How can a small protein grip a helical surface where charged side chains lie right beside greasy ones? The target, a HEAT repeat-containing protein from Streptomyces, presents arginines and glutamates among valines, alanines and exposed backbone. A binder must cover the nonpolar patches without stranding the charges.

The target sequence is: MSSDGRGDDIPRVGQQPGPDGPDQDVFSPLGIREFGFVGAFGELGAAFLGAVRATGAVGESAEAEYQRALDVVRGYPAEDVDRLARRGWEELPEEAYLDRWALVQVLTDLRLAGTADALAAVVATPVPPERHPEGAHRYSTVGQETVIRTTAVEGLARLAADGSTSAVDTLVRHVDDDRRGVRAACVLALRELAAPVDLPGLIRSEDADLLEVRRYDVRDVPQVTRVDHIRYPGAGADVRPPPP

The 64-residue starting minibinder is: MEPYVFPFTSRRTGRPAVATVVSDDPDDDIVLVLLEVYTDRGRRVQSAIVEIPRSELDEVANLI

The predicted pose of the binder on its target:
């Protein structure tokens, strides 16, 4: 059963042409209307829309095109980018998951300290109750909203790594978020930053195991992961990592 | 302790990616998975938490 939140299947759905299900349309009928707000921002609006659209590109030149689109946006004052992004977050319909995710992914990749407020606004928006309890995870309201929120957490983590104290403050504030996935993302981000905060004193007691989670990058994975490392025979397979 | 971690190739982009299971509640069917996508040179381009049924963990390559 396909999972995800499509964005479709896809946090990177920027493949906007999501693979399956009701949200496959890259720019949904509402998406085009939602990007009408960029007209009020002139050339910056056009540049930002270009970057949002480039998040879905595939092919050999897609990364270079995306980076070029990001560079154009970086040529504008960060406070204008922040204002545009906040306006987009407020005006895009909830069901425009692909566009909303792409907006947040662009902010995360721009890595502009002056857009910390837009990222914080995304994280601070409460995750609504689940509307599709029977659907695959890619149709799950909670799943899709959590992916969007935690993409913004990554954006804040990048700004914090670059010295943004307001980004650190936002991460710390959401260690106690109502949403489990948001709490986990903030804890992991603060750990990776080695932030000078008393994380054990800040977290919920039920989240204590997050202090033990090791985060792996692609260079480590061949040494740790085995195909049979995670067991799936039958439901309820043990998810807990084996002891060291 | 060592988390459950496994590599995959994003089916959407062809990029190397890593899934790290961060949930520790065996009585809950839903697990939290940190999904991270890298460039071929090792730069992290995406990072997000997904909530996914335990039975669907092998579908993560379709998510990102």
């Amino acid at each position: 059963m396909s999972s995800d939140g499509r964005g479709d299947d896809i946090p990177r759905v920027g493949q906007q042409p999501g693979p399956d299900g009701p949200d496959q349309d890259v720019f949904s009928p509402l998406g085009i209307r939602e990007f009408g707000f960029v007209g009020a921002f002139g050339e910056l609006g056009a540049a930002f829309l270009g970057a949002v659209r480039a998040t879905g590109a595939v092919g050999e030149s897609a990364e270079a095109e995306y980076q070029r689109a990001l560079d154009v946006v970086r040529g504008y004052p960060a406070e204008d980018v922040d204002r545009l992004a906040r306006r987009g977050w407020e005006e895009l319909p909830e069901e425009a998951y692909l566009d909303r995710w792409a907006l947040v992914q662009v902010l995360t990749d721009l890595r502009l300290a002056g857009t910390a407020d837009a990222l914080a606004a995304v994280v601070a928006t409460p995750v609504p109750p689940e509307r599709h309890p029977e659907g695959a995870h890619r149709y799950s309201t909670v799943g899709q909203e959590t992916v969007i929120r935690t993409t913004a957490v990554e954006g804040l983590a990048r700004l914090a790594a670059d010295g943004s104290t307001s980004a650190v403050d936002t991460l710390v504030r959401h260690v106690d978020d109502d949403r489990r996935g948001v709490r986990a993302a903030c804890v992991l981000a603060l750990r990776e930053l080695a932030a000078p905060v008393d994380l054990p004193g800040l977290i919920r007691s039920e989240d204590a195991d997050l202090l033990e989670v090791r985060r792996y990058d692609v260079r480590d994975v061949p040494q740790v992961t085995r195909v049979d490392h995670i067991r799936y025979p039958g439901a309820g397979a043990d998810v807990r990592p084996p002891p060291p | 302790m060592e988390p459950y971690v496994f590599p995959f190739t994003s089916r959407r982009t062809g990029r190397p990616a890593v899934a790290t299971v961060v949930s520790d509640d065996p009585d809950d069917d839903i697990v939290l998975v940190l999904l991270e996508v890298y460039t071929d040179r090792g730069r992290r381009v995406q990072s997000a938490i997904v909530e996914i049924p335990r039975s669907e963990l092998d579908e993560v390559a379709n998510l990102i």

Every structure and binding change here is a computational prediction, not an observation. Edited residues belong to the binder and their contact partners to the target. Each candidate is built on the current lead, initially the starting design.

What does S47G do, given that Ser47 in strand 4 rests on Glu154 and hydrogen-bonds to Arg215? The modelled interface deteriorates sharply. Glycine only grazes the target, and the binder shifts. Losing the hydroxyl probably removes an anchor, and glycine may also loosen the strand.

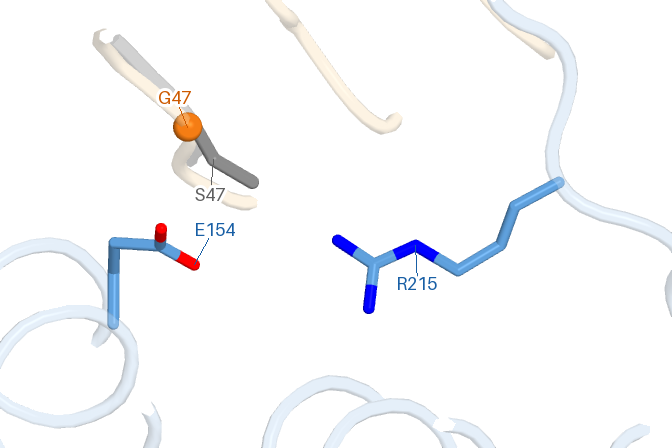
S47G near target Glu154 and Arg215, with the old side chain gray, the new one orange and target residues blue. Here and below, any dashes link polar atoms that lie close in one sampled model; the text counts only contacts that most of the models share.

Leu32 in strand 3 lies against Arg180 and Gly181; how does L32Q fare? It comes out far behind in the prediction. Glutamine hydrogen-bonds to the Arg180 backbone but leaves Gly181, suggesting that the new bond cannot repay the lost nonpolar cover.

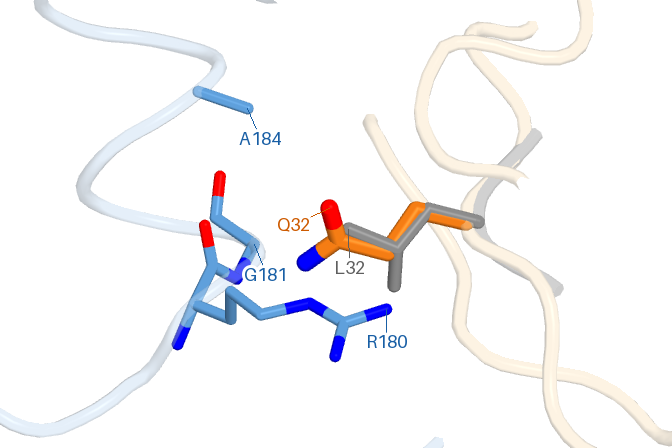
L32Q beside target Arg180, Gly181 and Ala184.

What follows from Y4F, F6V and E56R together? In strand 1, Tyr4 contacts His229 and Ile230 and Phe6 contacts Ile230, while loop residue Glu56 skims His137. The prediction is essentially unchanged. Phe4 and Arg56 make only glancing contacts and Val6 none that lasts, so the original packing seems dispensable here.

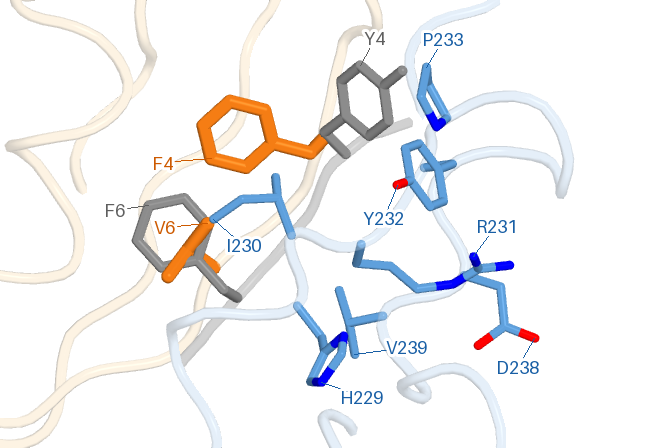
Y4F and F6V near target His229, Ile230 and Tyr232.

Tyr38 in strand 3 hydrogen-bonds to the Tyr216 backbone and leans on Asp217 and Val218. What happens with Y38F? The modelled interface improves, and this candidate becomes the current lead. The ring stays on Val218 as the pose adjusts. Perhaps the hydroxyl's bond does not repay the cost of shedding water.

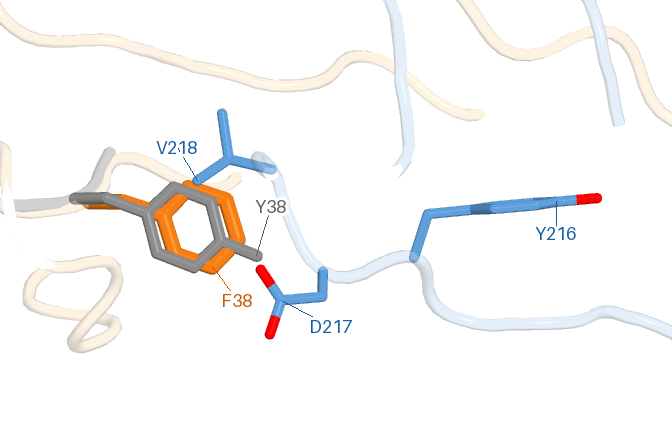
Y38F with target Tyr216, Asp217 and Val218.

Does A17L matter, where Ala17 in strand 2 just brushes Val218? The candidate comes out level in the prediction and is set aside. Leucine also just brushes Val218, so the extra bulk apparently finds nothing to fill.

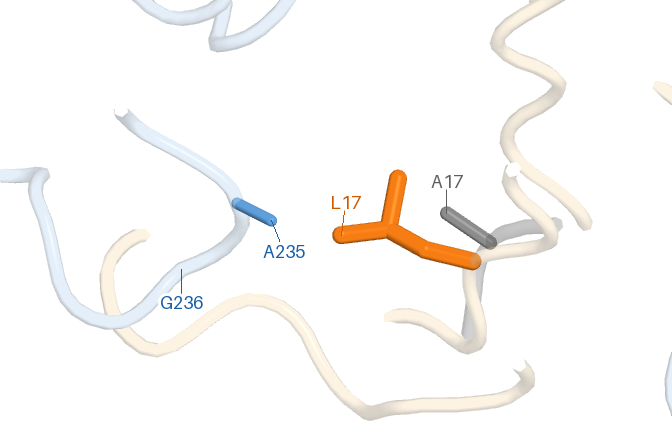
A17L near target Ala235 and Gly236.

Binder Arg15 pairs with Glu63, Leu32 covers Arg180 and Gly181, and Glu36 pairs with Arg215. What of R15E, L32K and E36M? The predicted effect is strongly negative, and no reliable bound arrangement emerges. Acid facing acid, lysine beside arginine and a forfeited salt bridge are all plausible causes that cannot be separated.

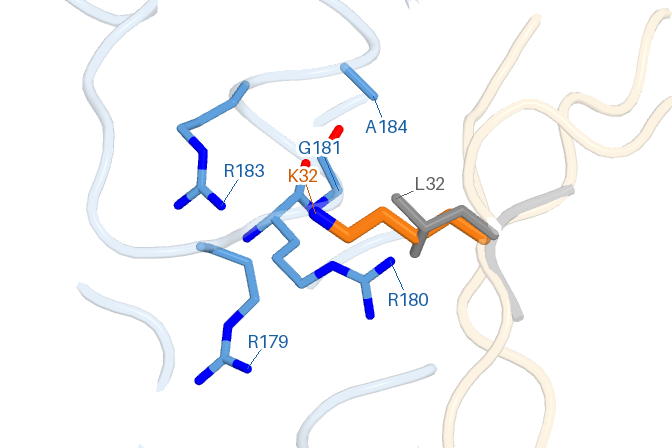
L32K, superimposed on the lead's pose, near target Arg179, Arg180 and Gly181.

How do R11G, R44K and E51D combine? Arg11 has no lasting partner, loop residue Arg44 bridges to Glu154 and Glu192, and Glu51 makes a backbone hydrogen bond with His137. The set is computed to be highly unfavorable. Lys44 loses those bridges yet stays near the positive Arg215, Asp51 makes only faint contacts, and binder Ser47 releases Arg215. These polar losses probably add up.

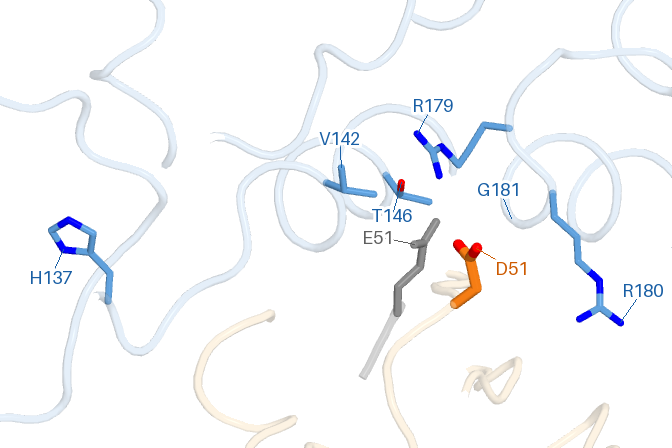
E51D among target His137, Thr146, Arg179 and Arg180.

Pro16 grazes Val218, Leu34 in strand 3 rests on Arg215, and Glu56 hydrogen-bonds to the His137 backbone. Where do P16L, L34F and E56L lead? The modelled interface deteriorates greatly. Leu16 has no steady partner, and Leu56 touches His137 without the bond. Phe34 adds contact with Leu188, but binder Ser47 trades its bond to Arg215 for one to Glu154. The ring may crowd this area, though it is not tested alone.

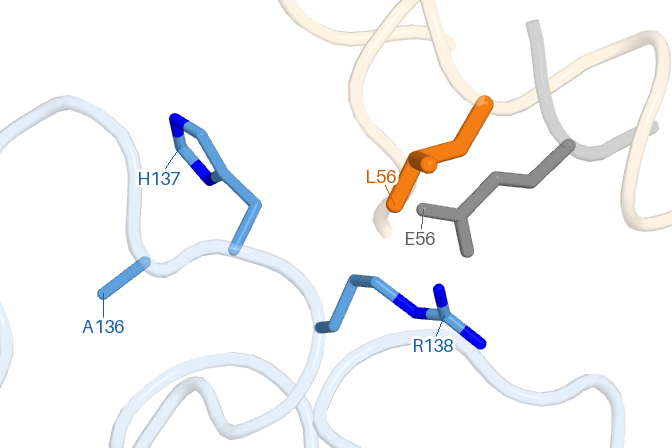
E56L beside target Ala136, His137 and Arg138.

What about R12Q, in a binder loop where the arginine touches Val13? The predicted effect is negligible, and the current lead stands. Glutamine settles against the target's own Arg12, so the binder's charge here seems unimportant.

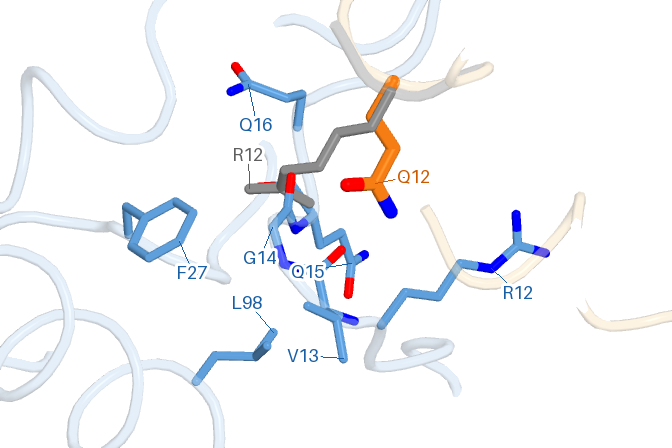
R12Q near target Arg12, Val13 and Gly14.

Val18 in strand 2 sits on Val218, Arg44 pairs with Glu154 and Glu192, and Asp58 skims Ile230. How does a candidate with V18D, R44N and D58F do? It falls far behind in the prediction, with no dependable docking. Putting a charge on a nonpolar patch and removing salt bridges could each contribute.

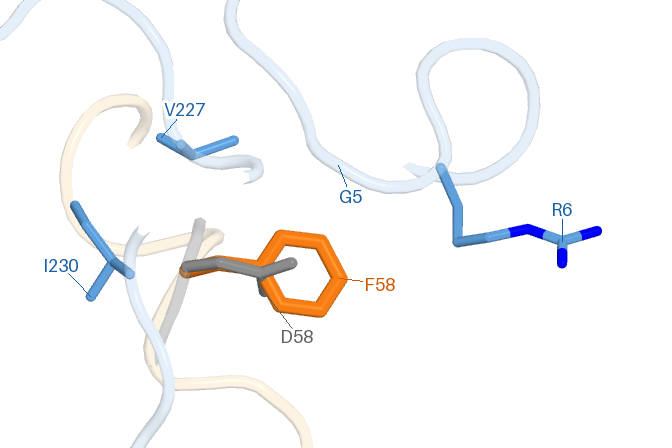
D58F, overlaid on the lead's pose, near target Val227 and Ile230.

What does L34V alone do to the spot where leucine meets Arg215? The predicted effect is heavily negative. Valine hardly reaches Leu188 or Arg215. Together with the phenylalanine candidate, this suggests a space suited to leucine's length and shape.

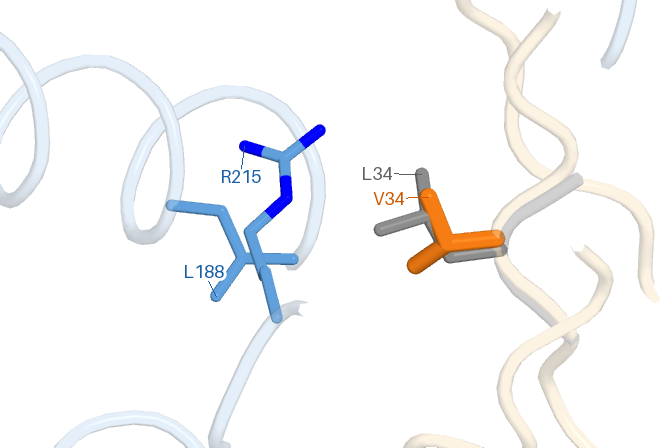
L34V with target Leu188 and Arg215.

Tyr4 now touches Pro241, Val45 makes a backbone hydrogen bond with Gln105, and Ile49 covers Thr150, Gly181 and Ala185. What comes of Y4T, V45E and I49V? The combination is computed to be unfavorable. Val49 preserves the contacts, whereas Thr4 nearly loses Pro241 and Glu45 lands near Glu63. Repulsion between those acids is a reasonable suspect.

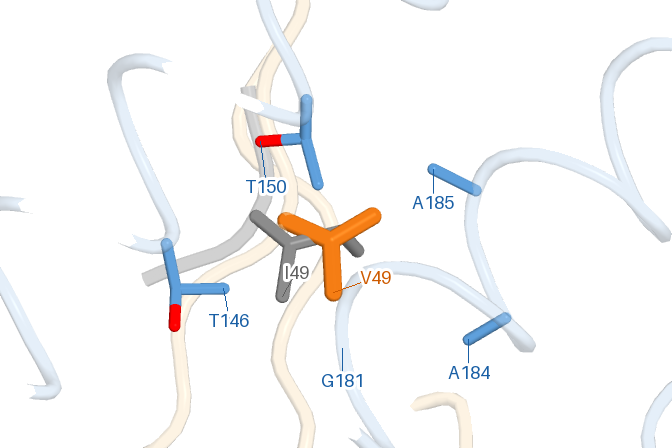
I49V against target Thr150, Gly181 and Ala185.

Do R11K, V21I and D24E register, when none of the original residues has a steady target contact? The modelled interface holds about even, and the edits are not kept. Glu24 grazes Arg180 while binder Asp28 loses its salt bridge there. Conservative edits at the margins appear to matter little.

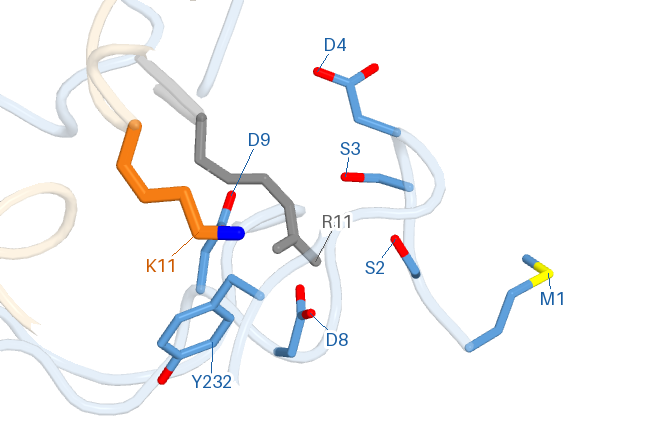
R11K near target Asp4, Asp8 and Asp9.

Val5 in strand 1 contacts Tyr216 and Val221; what is the effect of V5L? The candidate comes out behind in the prediction. Leucine keeps Tyr216 but loses Val221, so valine's compact branching probably fits better.

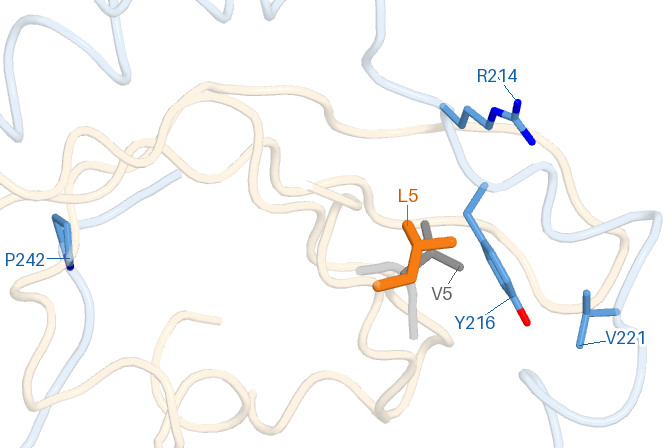
V5L with target Tyr216 and Val221.

What results from R44L, E56A and L63F? Arg44 holds Glu154 and Glu192, Glu56 bonds to His137, and Leu63 brushes His137. The modelled interface deteriorates. Phe63 gains packing on Gly143 and Val147, but the salt bridges, the His137 bond and binder Ser47's bond to Arg215 disappear. The polar losses seem to outweigh the gain.

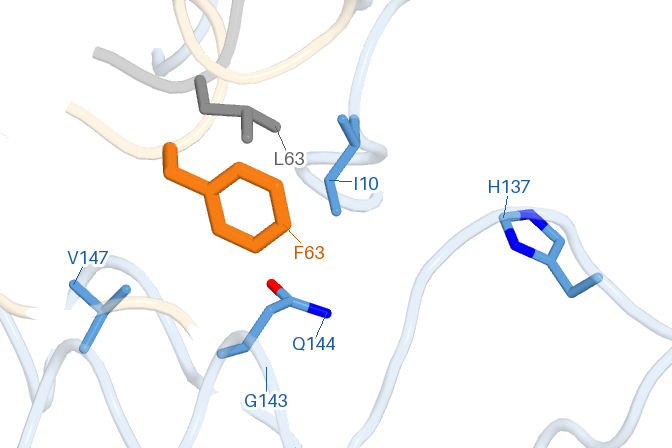
L63F near target Gly143, Gln144 and Val147.

Arg43 pairs with Glu63, Val45 has its backbone bond with Gln105, and Ala48 rests on Val147. How do R43T, V45A and A48E fare? Their predicted effect is negative. Ala45 keeps the bond, Thr43 loses the salt bridge, and Glu48 presses a charge against Val147. Either of the latter changes could be responsible.

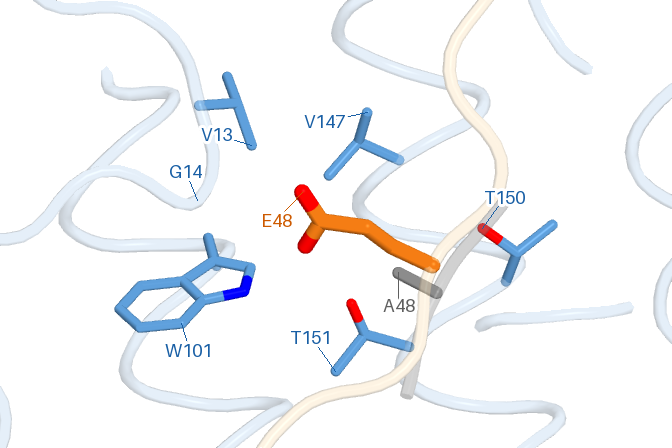
A48E near target Trp101, Val147 and Thr150.

Phe6 lies against Ile230; what does F6S bring? It is computed to be unfavorable. Serine only skims Val221 and Thr225. Lost contact alone does not explain this, since the candidate with valine here held level; a nonpolar residue may help steady the binder's strand.

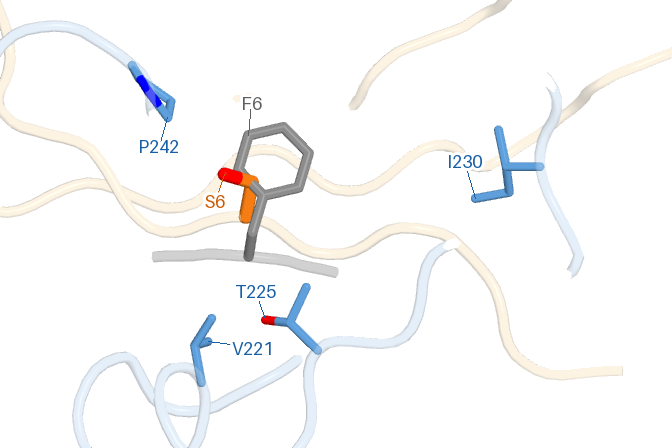
F6S near target Val221, Thr225 and Ile230.

Glu36 pairs with Arg215, Ile49 covers Thr150, Gly181 and Ala185, and Val50 grazes Val147. What do E36D, I49V and V50T yield? The candidate comes out ahead in the prediction and becomes the current lead. Asp36 retains the salt bridge, and Val49 keeps Gly181, Ala185 and its backbone bond with Thr150. Thr50 hydrogen-bonds to the Gly143 backbone and nestles against Thr146 and Val147, while binder Glu51 gains a bond to the Arg180 backbone. Threonine's mix of hydroxyl and methyl may suit this spot, but no edit can be credited alone.

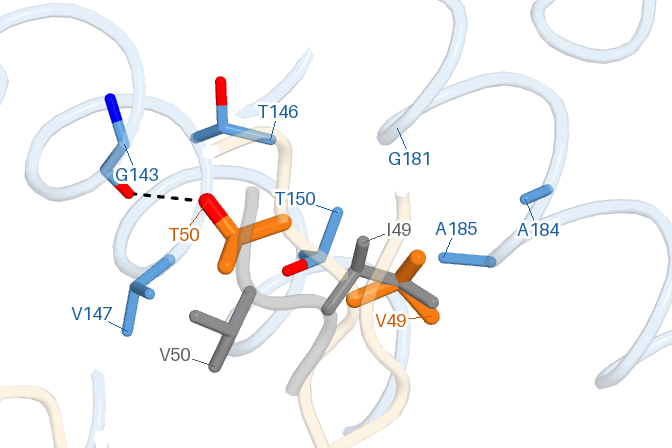
I49V and V50T near target Gly143, Thr146, Val147 and Ala185.

That candidate is the best overall. Carrying E36D, Y38F, I49V and V50T, it has a confidently modelled interface and comes out far ahead of the start in the prediction.

Its sequence is: MEPYVFPFTSRRTGRPAVATVVSDDPDDDIVLVLLDVFTDRGRRVQSAVTEIPRSELDEVANLI

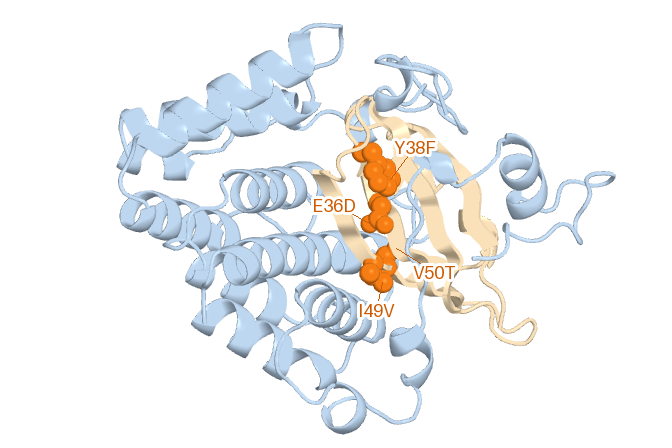
The final complex, with the target pale blue, the binder pale orange and side chains that differ from the start as orange spheres.

What, then, does this target want? The predictions favor an interface carried by binder strands 3 and 4. Single edits support Ser47 bonding to Arg215, Leu32 on Arg180, Leu34 on Leu188 and Arg215, Phe38 on Val218, and Val5 on Tyr216 and Val221. Combined edits suggest, less firmly, Arg44 facing Glu192, an acid at position 36 facing Arg215, a branched nonpolar residue at 49 over Gly181 and Ala185, Thr50 reaching the Gly143 backbone, and Glu51 near Arg179.

The predictions disfavor glycine at binder position 47, polar residues at 32 or 6, and resizing at 34 or 5. Acids facing target Glu63, Val147 or Val218 are also suspect. An added hydrogen bond is not automatically a gain: the favored designs match both the shape and the polarity of each patch.